# Nanobody mutations at a transposase interface

The target is a transposase IS66 central domain-containing protein from Morganellaceae.

Target sequence: MAHARRKFTEAQKVQPGKKAGRAEQGLTFIARLYAIEREAQPFSPDERRRLRQEKATPILKDFYDWLTEASRTVLPKSAIGTAITYALNQWLKLCLSGRRSYQY

Starting nanobody: QVQLVESGGGLVQAGGSLRLSCAASGFTVSTDSMYWYRQAPGKEREWVAAIFASTGITEYADSVKGRFTISRDNAKNTVYLQMNSLKPEDTAVYYCYVPRDGSYWGQGTQVTVSA

Modelled complex:
Amino acid sequence: MAHARRKFTEAQKVQPGKKAGRAEQGLTFIARLYAIEREAQPFSPDERRRLRQEKATPILKDFYDWLTEASRTVLPKSAIGTAITYALNQWLKLCLSGRRSYQY
Amino acid sequence: QVQLVESGGGLVQAGGSLRLSCAASGFTVSTDSMYWYRQAPGKEREWVAAIFASTGITEYADSVKGRFTISRDNAKNTVYLQMNSLKPEDTAVYYCYVPRDGSYWGQGTQVTVSA
């Protein structure tokens, strides 16, 4: 997730305006996920899994929807397009690790 | 068999308000994230607003934030765009969009804002 955040931050800096608004949307999803991880930090491993399943899974589902939608409307070679493509390519790795904690 | 039908467009003076409707069929609006886009003459189609299915969070383009509100009515299977404090630069064809199993667009509704 840190590498994905960095790519969206770089996209925000390079293309201000409405294209930078797309980068800000991506950063907002990531910030919500980091807030859940911070909330989970004092809990036991089992309680962290339950918190992630309850709070992070809906955000992850909506983030994937956003990535899919945005990928269809931005130029793939642009800074924002690269960030979206990176996040989609890494999605199964990040989601499978977290989904095992959140899912049966 | 997914269909989206926009309505509620028209001519309005700057500072005025309109509410756009997007009637959906072939799916339930509460199960899919739904989007409004717009296209001004000679410009690319641009994202305007989203309502996300799992969290219910809404997001807006910076150019419309604070003026436009996306909402849904599950009983009517309809998504709305309430547009307040309209400006001439809001003049565009407005499209409803859902990305499920593909890209599904409505036919669009014209919004014209006069100075």
């Amino acid at each position: 997730m840190a590498h994905a955040r960095r790519k969206f931050t770089e996209a925000q800096k390079v293309q201000p305006g409405k294209k930078a608004g797309r980068a800000e949307q991506g950063l907002t999803f990531i910030a919500r996920l980091y807030a859940i991880e911070r909330e989970a930090q004092p809990f036991s491993p089992d309680e962290r899994r339950r918190l992630r399943q309850e709070k992070a899974t809906p955000i992850l589902k909506d983030f994937y929807d956003w990535l899919t939608e945005a990928s269809r409307t931005v130029l793939p070679k642009s800074a924002i397009g690269t960030a979206i493509t990176y996040a989609l390519n890494q999605w199964l790795k990040l989601c499978l690790s977290g989904r095992r904690s959140y899912q049966y | 068999q997914v269909q989206l039908v926009e309505s509620g467009g028209g001519l309005v003076q700057a500072g005025g308000s309109l509410r756009l409707s997007c009637a959906a069929s072939g799916f339930t609006v509460s199960t899919d994230s739904m989007y409004w886009y717009r296209q001004a003459p000679g410009k690319e189609r641009e994202w305007v607003a989203a309502i996300f299915a799992s969290t219910g969070i809404t997001e807006y383009a910076d150019s419309v934030k604070g003026r436009f509100t996306i909402s849904r009515d599950n009983a009517k299977n309809t998504v709305y765009l309430q547009m307040n404090s309209l400006k001439p630069e809001d003049t565009a064809v407005y499209y409803c969009y859902v990305p499920r199993d593909g890209s599904y667009w409505g036919q669009g509704t014209q919004v014209t804002v006069s100075a």

All structures and outcomes here come from computed predictions, not from measurements.

## CDR2 around target D62 and R32

Step 1. If S54→R/T55→Y is made in the binder (numbered sequentially along the chain), it is predicted to bind far worse. Both original residues hydrogen-bond to target D62 through side chain and backbone, and rest against target P58. The variant cannot be placed reliably. Two bulky replacements may crowd this close approach, so the starting design remains the baseline.

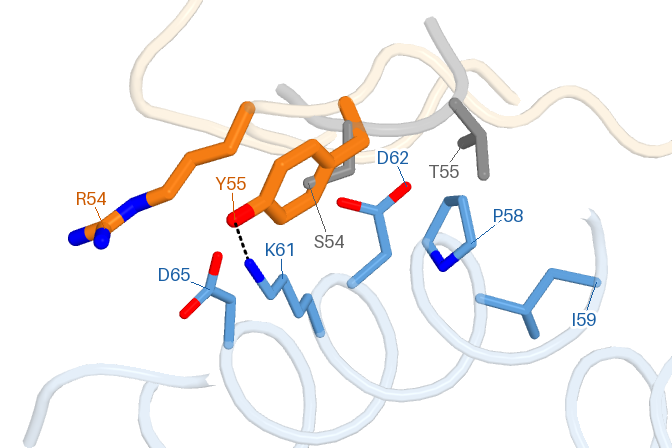
S54→R/T55→Y near target P58, I59 and D62, with old side chains gray, new ones orange and target residues blue. These views use one predicted model apiece and draw its polar contacts as dashes; the description keeps to bonds found in a majority of the models.

Step 2. Relative to the baseline, S54→Y/T55→S/N59 replacing E59, written S54→Y/T55→S/E59→N, is predicted to favor complex formation. Binder Y54 gives up a side-chain hydrogen bond but lies against target P58, K61 and D62, while S55 keeps both kinds of bond to D62. Binder N59 trades a salt bridge with target R32 for a hydrogen bond to T28. Elsewhere, binder Y97 gains a hydrogen bond to target E69, while binder S33 and Y37 lose bonds to target D65 and R22, respectively. Broader packing may outweigh these losses, though no mutation is isolated. All three carry forward.

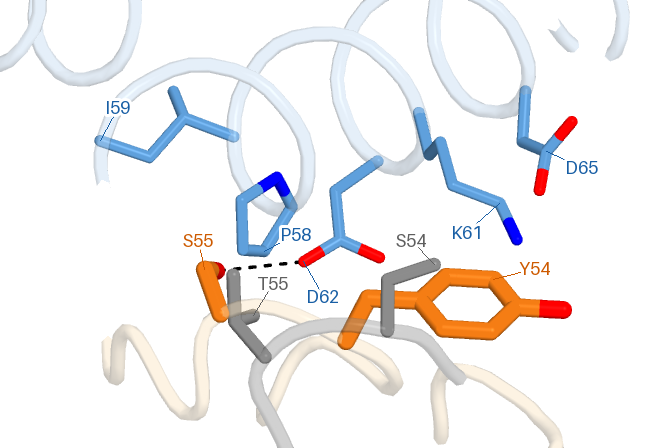
S54→Y/T55→S beside target P58, I59, K61 and D62.

Step 3. Against the baseline, the F52→W/I57→S variant wins on predicted affinity. Binder W52 retains the packing against target F29, D62 and W66, and its larger ring also reaches Q25. Binder S57 exchanges packing against target R32 and I59 for a hydrogen bond to R32, which the backbone of binder T58 now bonds as well. Either change could supply the gain, and both enter the baseline.

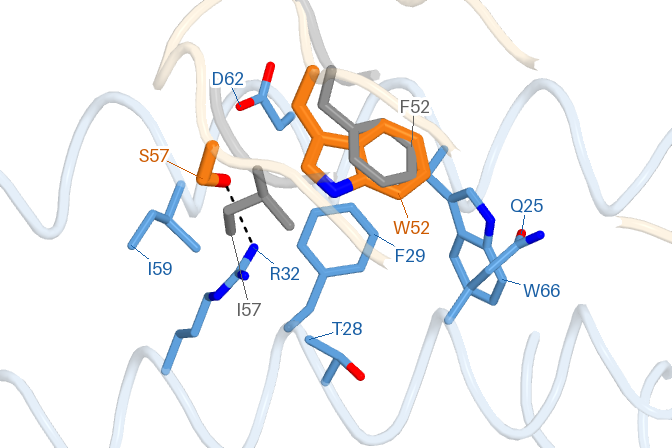
F52→W/I57→S among target Q25, F29, R32 and W66.

## CDR1, CDR2 and CDR3 along the target helices

Step 4. The computed effect of Y35→Q/R100→Y on binding is strongly detrimental. In the baseline, binder Y35 only grazes target R22, Q25, W66 and E69, and binder R100 hardly reaches target R72. No dependable complex emerges for the variant, and such light contacts do not explain why.

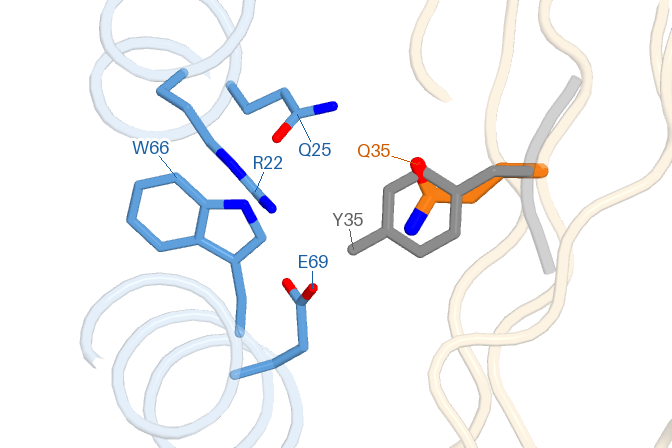
Y35→Q facing target R22, Q25, W66 and E69.

Step 5. Y54→F/G102→S, compared with the baseline, is predicted to reduce affinity sharply. The variant's placement is uncertain. Phenylalanine removes only the hydroxyl from the ring lying against target P58, K61 and D62, while binder G102 has little contact with target R72. The hydroxyl may matter, or CDR3 may need glycine's backbone freedom.

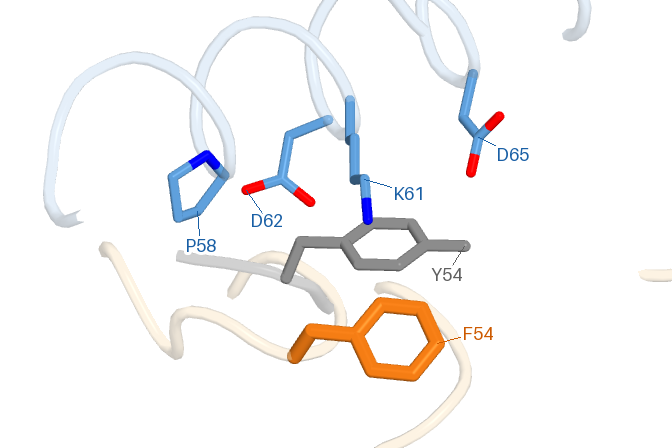
Y54→F laid onto the baseline pose near target P58, K61 and D62.

Step 6. With Y54→Q/N59→R, the binder is expected to bind far worse. The mutations remove the ring beside target K61 and the short amide bonded to target T28. Arginine would also bring positive charge near target R32, but without a trustworthy structure, repulsion is only a possibility.

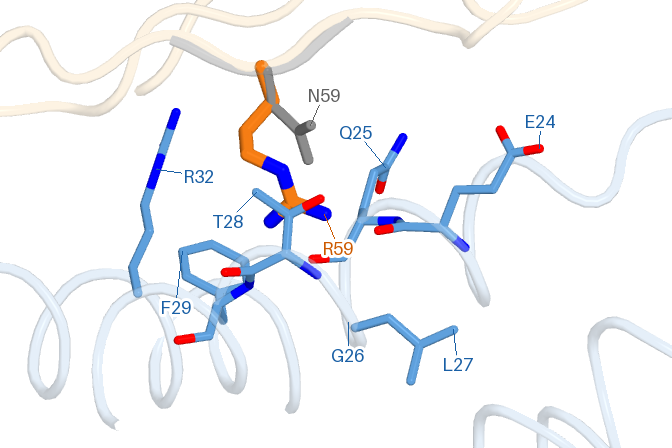
N59→R laid onto the baseline pose near target Q25, T28 and R32.

Step 7. Relative to the baseline, W52→Y/G102→D seems in the model to strongly disfavor complex formation. No clear binding arrangement results. Tyrosine may cover target Q25, F29, D62 and W66 less fully than tryptophan, although the loss of binder G102 again confounds the reading.

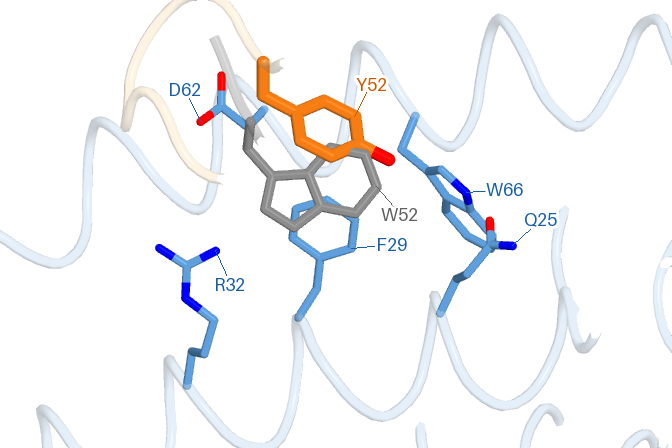
W52→Y among target Q25, F29, D62 and W66.

Step 8. Against the baseline, Y35→F/S55→N/Y97→R loses heavily on predicted affinity. It alters the lightly engaged binder Y35 and replaces the S55 and Y97 hydroxyls that bond to target D62 and E69. Arginine could in principle pair with that glutamate, but there is no reliable complex to show it doing so.

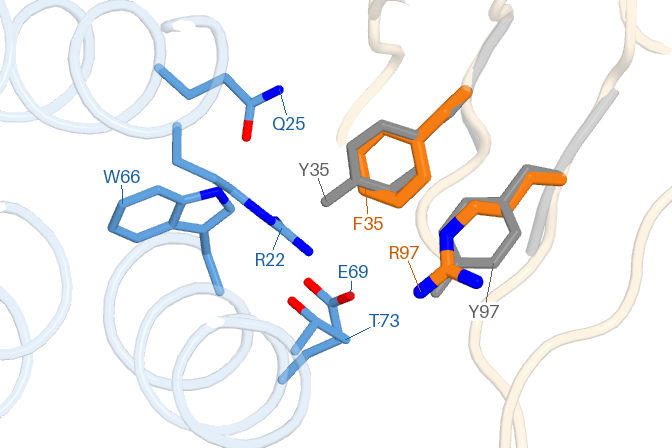
Y35→F/Y97→R laid onto the baseline pose near target W66, E69 and T73.

Step 9. The modelled effect of Y35→H/R100→F is severely detrimental to binding. As in step 4, two marginal contacts change and the binder's position becomes uncertain. Binder Y35 or R100 might support the loops' shape, a role the contacts cannot establish.

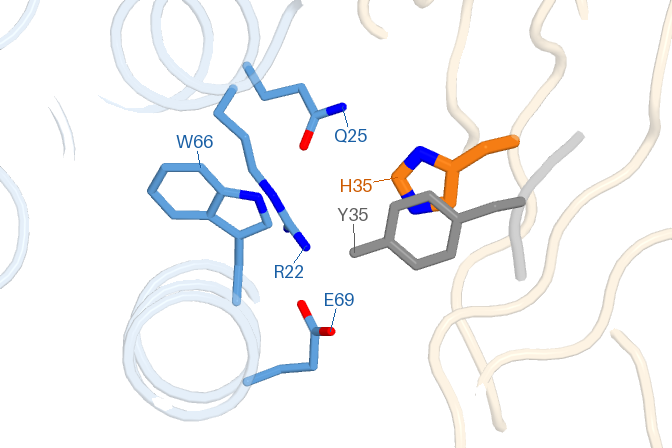
Y35→H facing target R22, Q25, W66 and E69.

## CDR2 beside target I59, and the CDR3 edge

Step 10. S55→R/T58→E, compared with the baseline, is predicted to reduce affinity greatly. Binder S55 bonds to target D62, and the backbone of binder T58 to target R32. The new charges look complementary, yet the variant finds no convincing fit. Arginine may simply be too long for the serine's site.

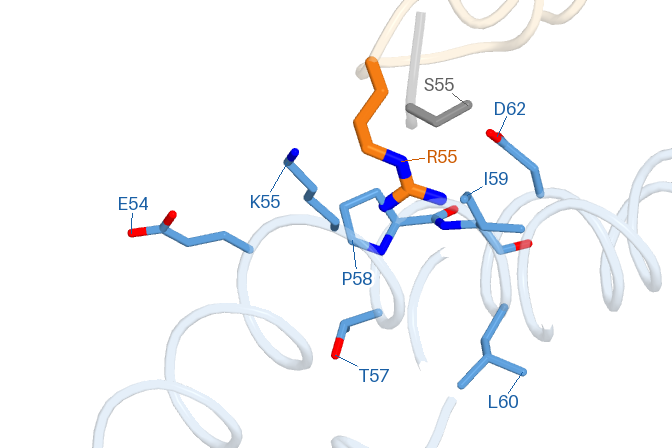
S55→R laid onto the baseline pose near target P58, I59 and D62.

Step 11. If S57→Y/S103→E is made, the binder is predicted to bind better. Binder Y57 replaces the hydrogen bond to target R32 with packing against R32 and I59. An aromatic face suits both arginine's flat charged group and isoleucine's hydrocarbon. Binder E103 only brushes target T73, and binder P99 loses its backbone bond to target R72. The contacts suggest a role for the tyrosine, but the mutations are not tested apart. Both join the baseline.

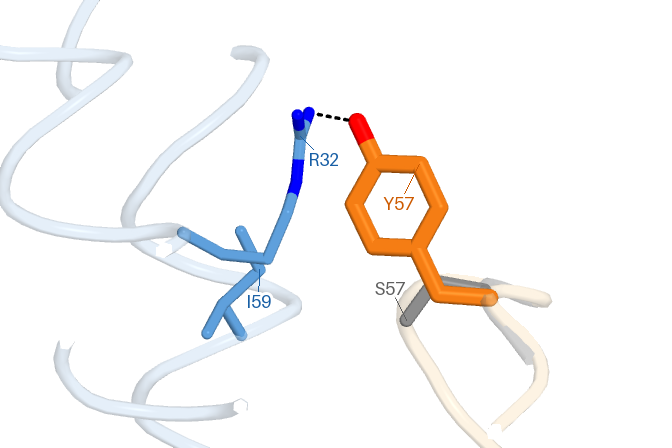
S57→Y beside target R32 and I59.

Step 12. Relative to this baseline, S55→N/E103→N is computed to strongly disfavor complex formation. Binder S55 nestles against target P58 and I59 while bonding to D62, whereas binder E103 is peripheral. The variant's geometry is unresolved, but the longer amide at 55 may fit poorly, consistent with step 8.

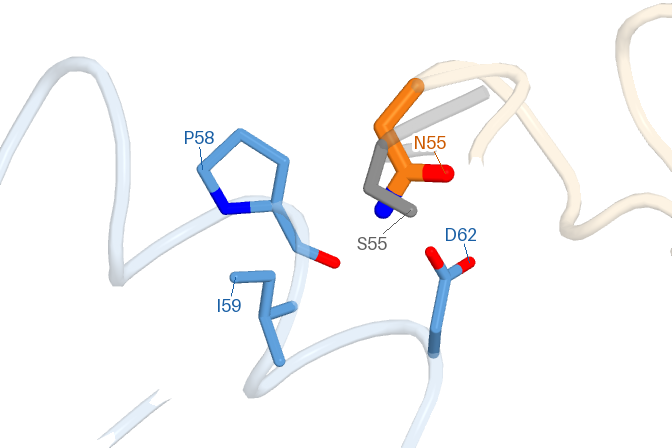
S55→N laid onto the baseline pose near target P58, I59 and D62.

Step 13. Against the baseline, Y54→I/Y57→W loses by a wide margin on predicted affinity. Binder I54 touches the same target residues as the tyrosine and keeps its backbone bond. Binder W57 stays against target R32 but loses I59. That loss, or a poorer fit of branched isoleucine, may be responsible.

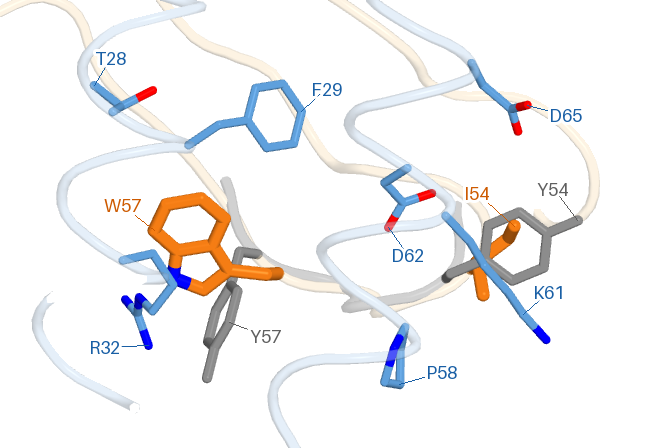
Y54→I/Y57→W near target R32, P58, K61 and D62.

Step 14. The predicted effect of Y57→G/N59→E/E103→D on binding is detrimental. Binder E59 and D103 form salt bridges with target R32 and R72, and binder Y37 bonds to target Q25. However, G57 makes no steady contact, the hydrogen bond to target T28 disappears, and binder W52 leaves target Q25. Exposed charge pairs, which compete with water, apparently do not repay these losses.

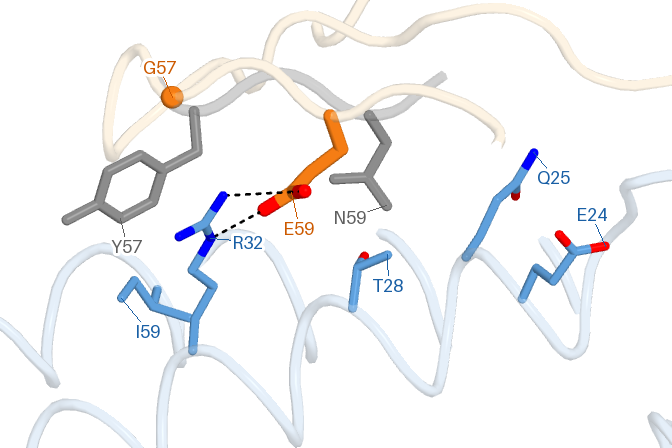
Y57→G/N59→E near target T28, R32 and I59.

## The loops facing target D62, W66 and E69

Step 15. A53→Y/E103→N, compared with the baseline, is predicted to reduce affinity steeply. Binder A53 bonds to target D62 through its backbone, so a large ring may obstruct that approach. The variant has no credible placement, and the change at 103, shared with step 12, could also contribute.

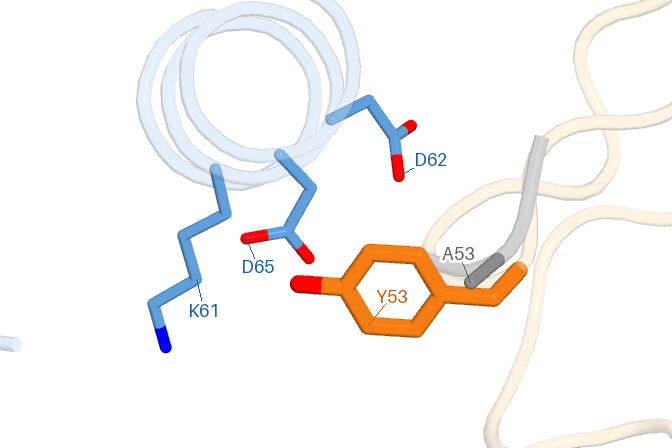
A53→Y laid onto the baseline pose near target K61, D62 and D65.

Step 16. With A53→P/P99→K, the binder is expected to bind much worse. Proline has no backbone NH to donate, and binder position 53 loses its bond to target D62. Binder K99 lies against target E69 and T73 but brings positive charge close to R72. Binder W52 also loses target W66 while gaining T28. Either mutation could be costly.

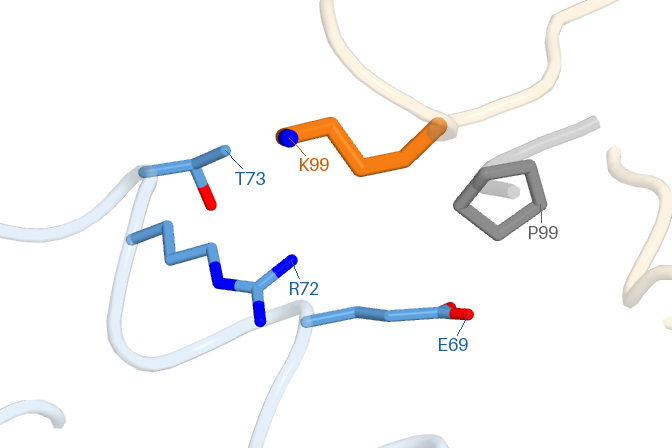
P99→K beside target E69, R72 and T73.

Step 17. Relative to the baseline, W52→F/S55→T is predicted to strongly disfavor complex formation. Both mutations restore starting residues. Binder T55 keeps serine's contacts, but F52 no longer reaches target Q25. Binder N59 and Y97 lose their hydrogen bonds, and binder W47 loses contact with target E24, suggesting a shift across the interface.

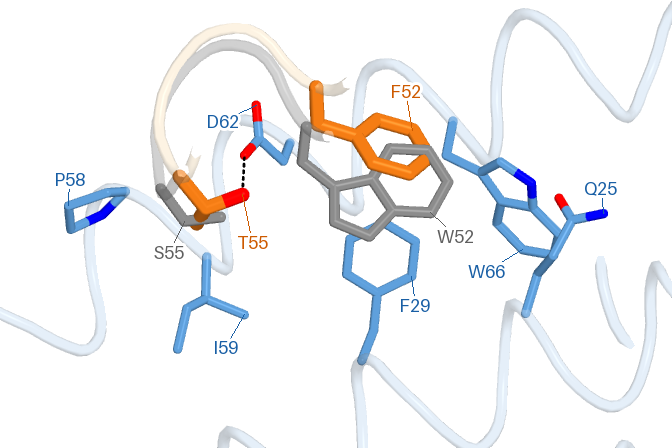
W52→F/S55→T among target Q25, F29, P58, D62 and W66.

## What the target wants from a binder

The best design comes from step 11 and carries F52→W/S54→Y/T55→S/I57→Y/E59→N/S103→E. It is predicted to bind far better than the start, with moderate confidence in its modelled interface.

Final sequence: QVQLVESGGGLVQAGGSLRLSCAASGFTVSTDSMYWYRQAPGKEREWVAAIWAYSGYTNYADSVKGRFTISRDNAKNTVYLQMNSLKPEDTAVYYCYVPRDGEYWGQGTQVTVSA

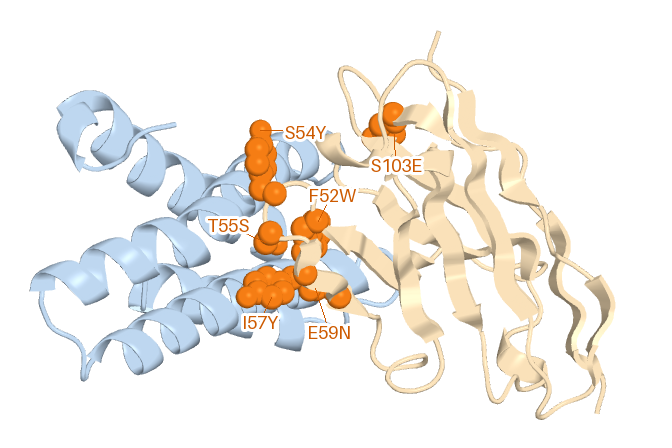
The final complex, with the target pale blue, the binder pale orange and side chains that differ from the start as orange spheres.

The predictions favor an interface carried by CDR2, though combined mutations leave each residue's role an inference. Aromatic side chains provide coverage: tryptophan at 52 over target Q25, F29 and W66, tyrosine at 54 along target P58 and K61, and tyrosine at 57 against target R32 and I59. Small residues, alanine at 53 and serine at 55, suit the turn that hydrogen-bonds to target D62, and a short amide at 59 suits target T28. Around this core, binder W47 covers target G21, E24 and Q25, binder K65 pairs with target E24, and binder Y97 and P99 meet target E69.

The predictions disfavor variants with bulk at binder positions 53 or 55, proline at 53, a smaller ring at 52, or positive charge near target R32 or R72. They also argue against trading aromatic packing for salt bridges, or assuming that lightly engaged binder residues such as Y35, R100 and G102 are free to change.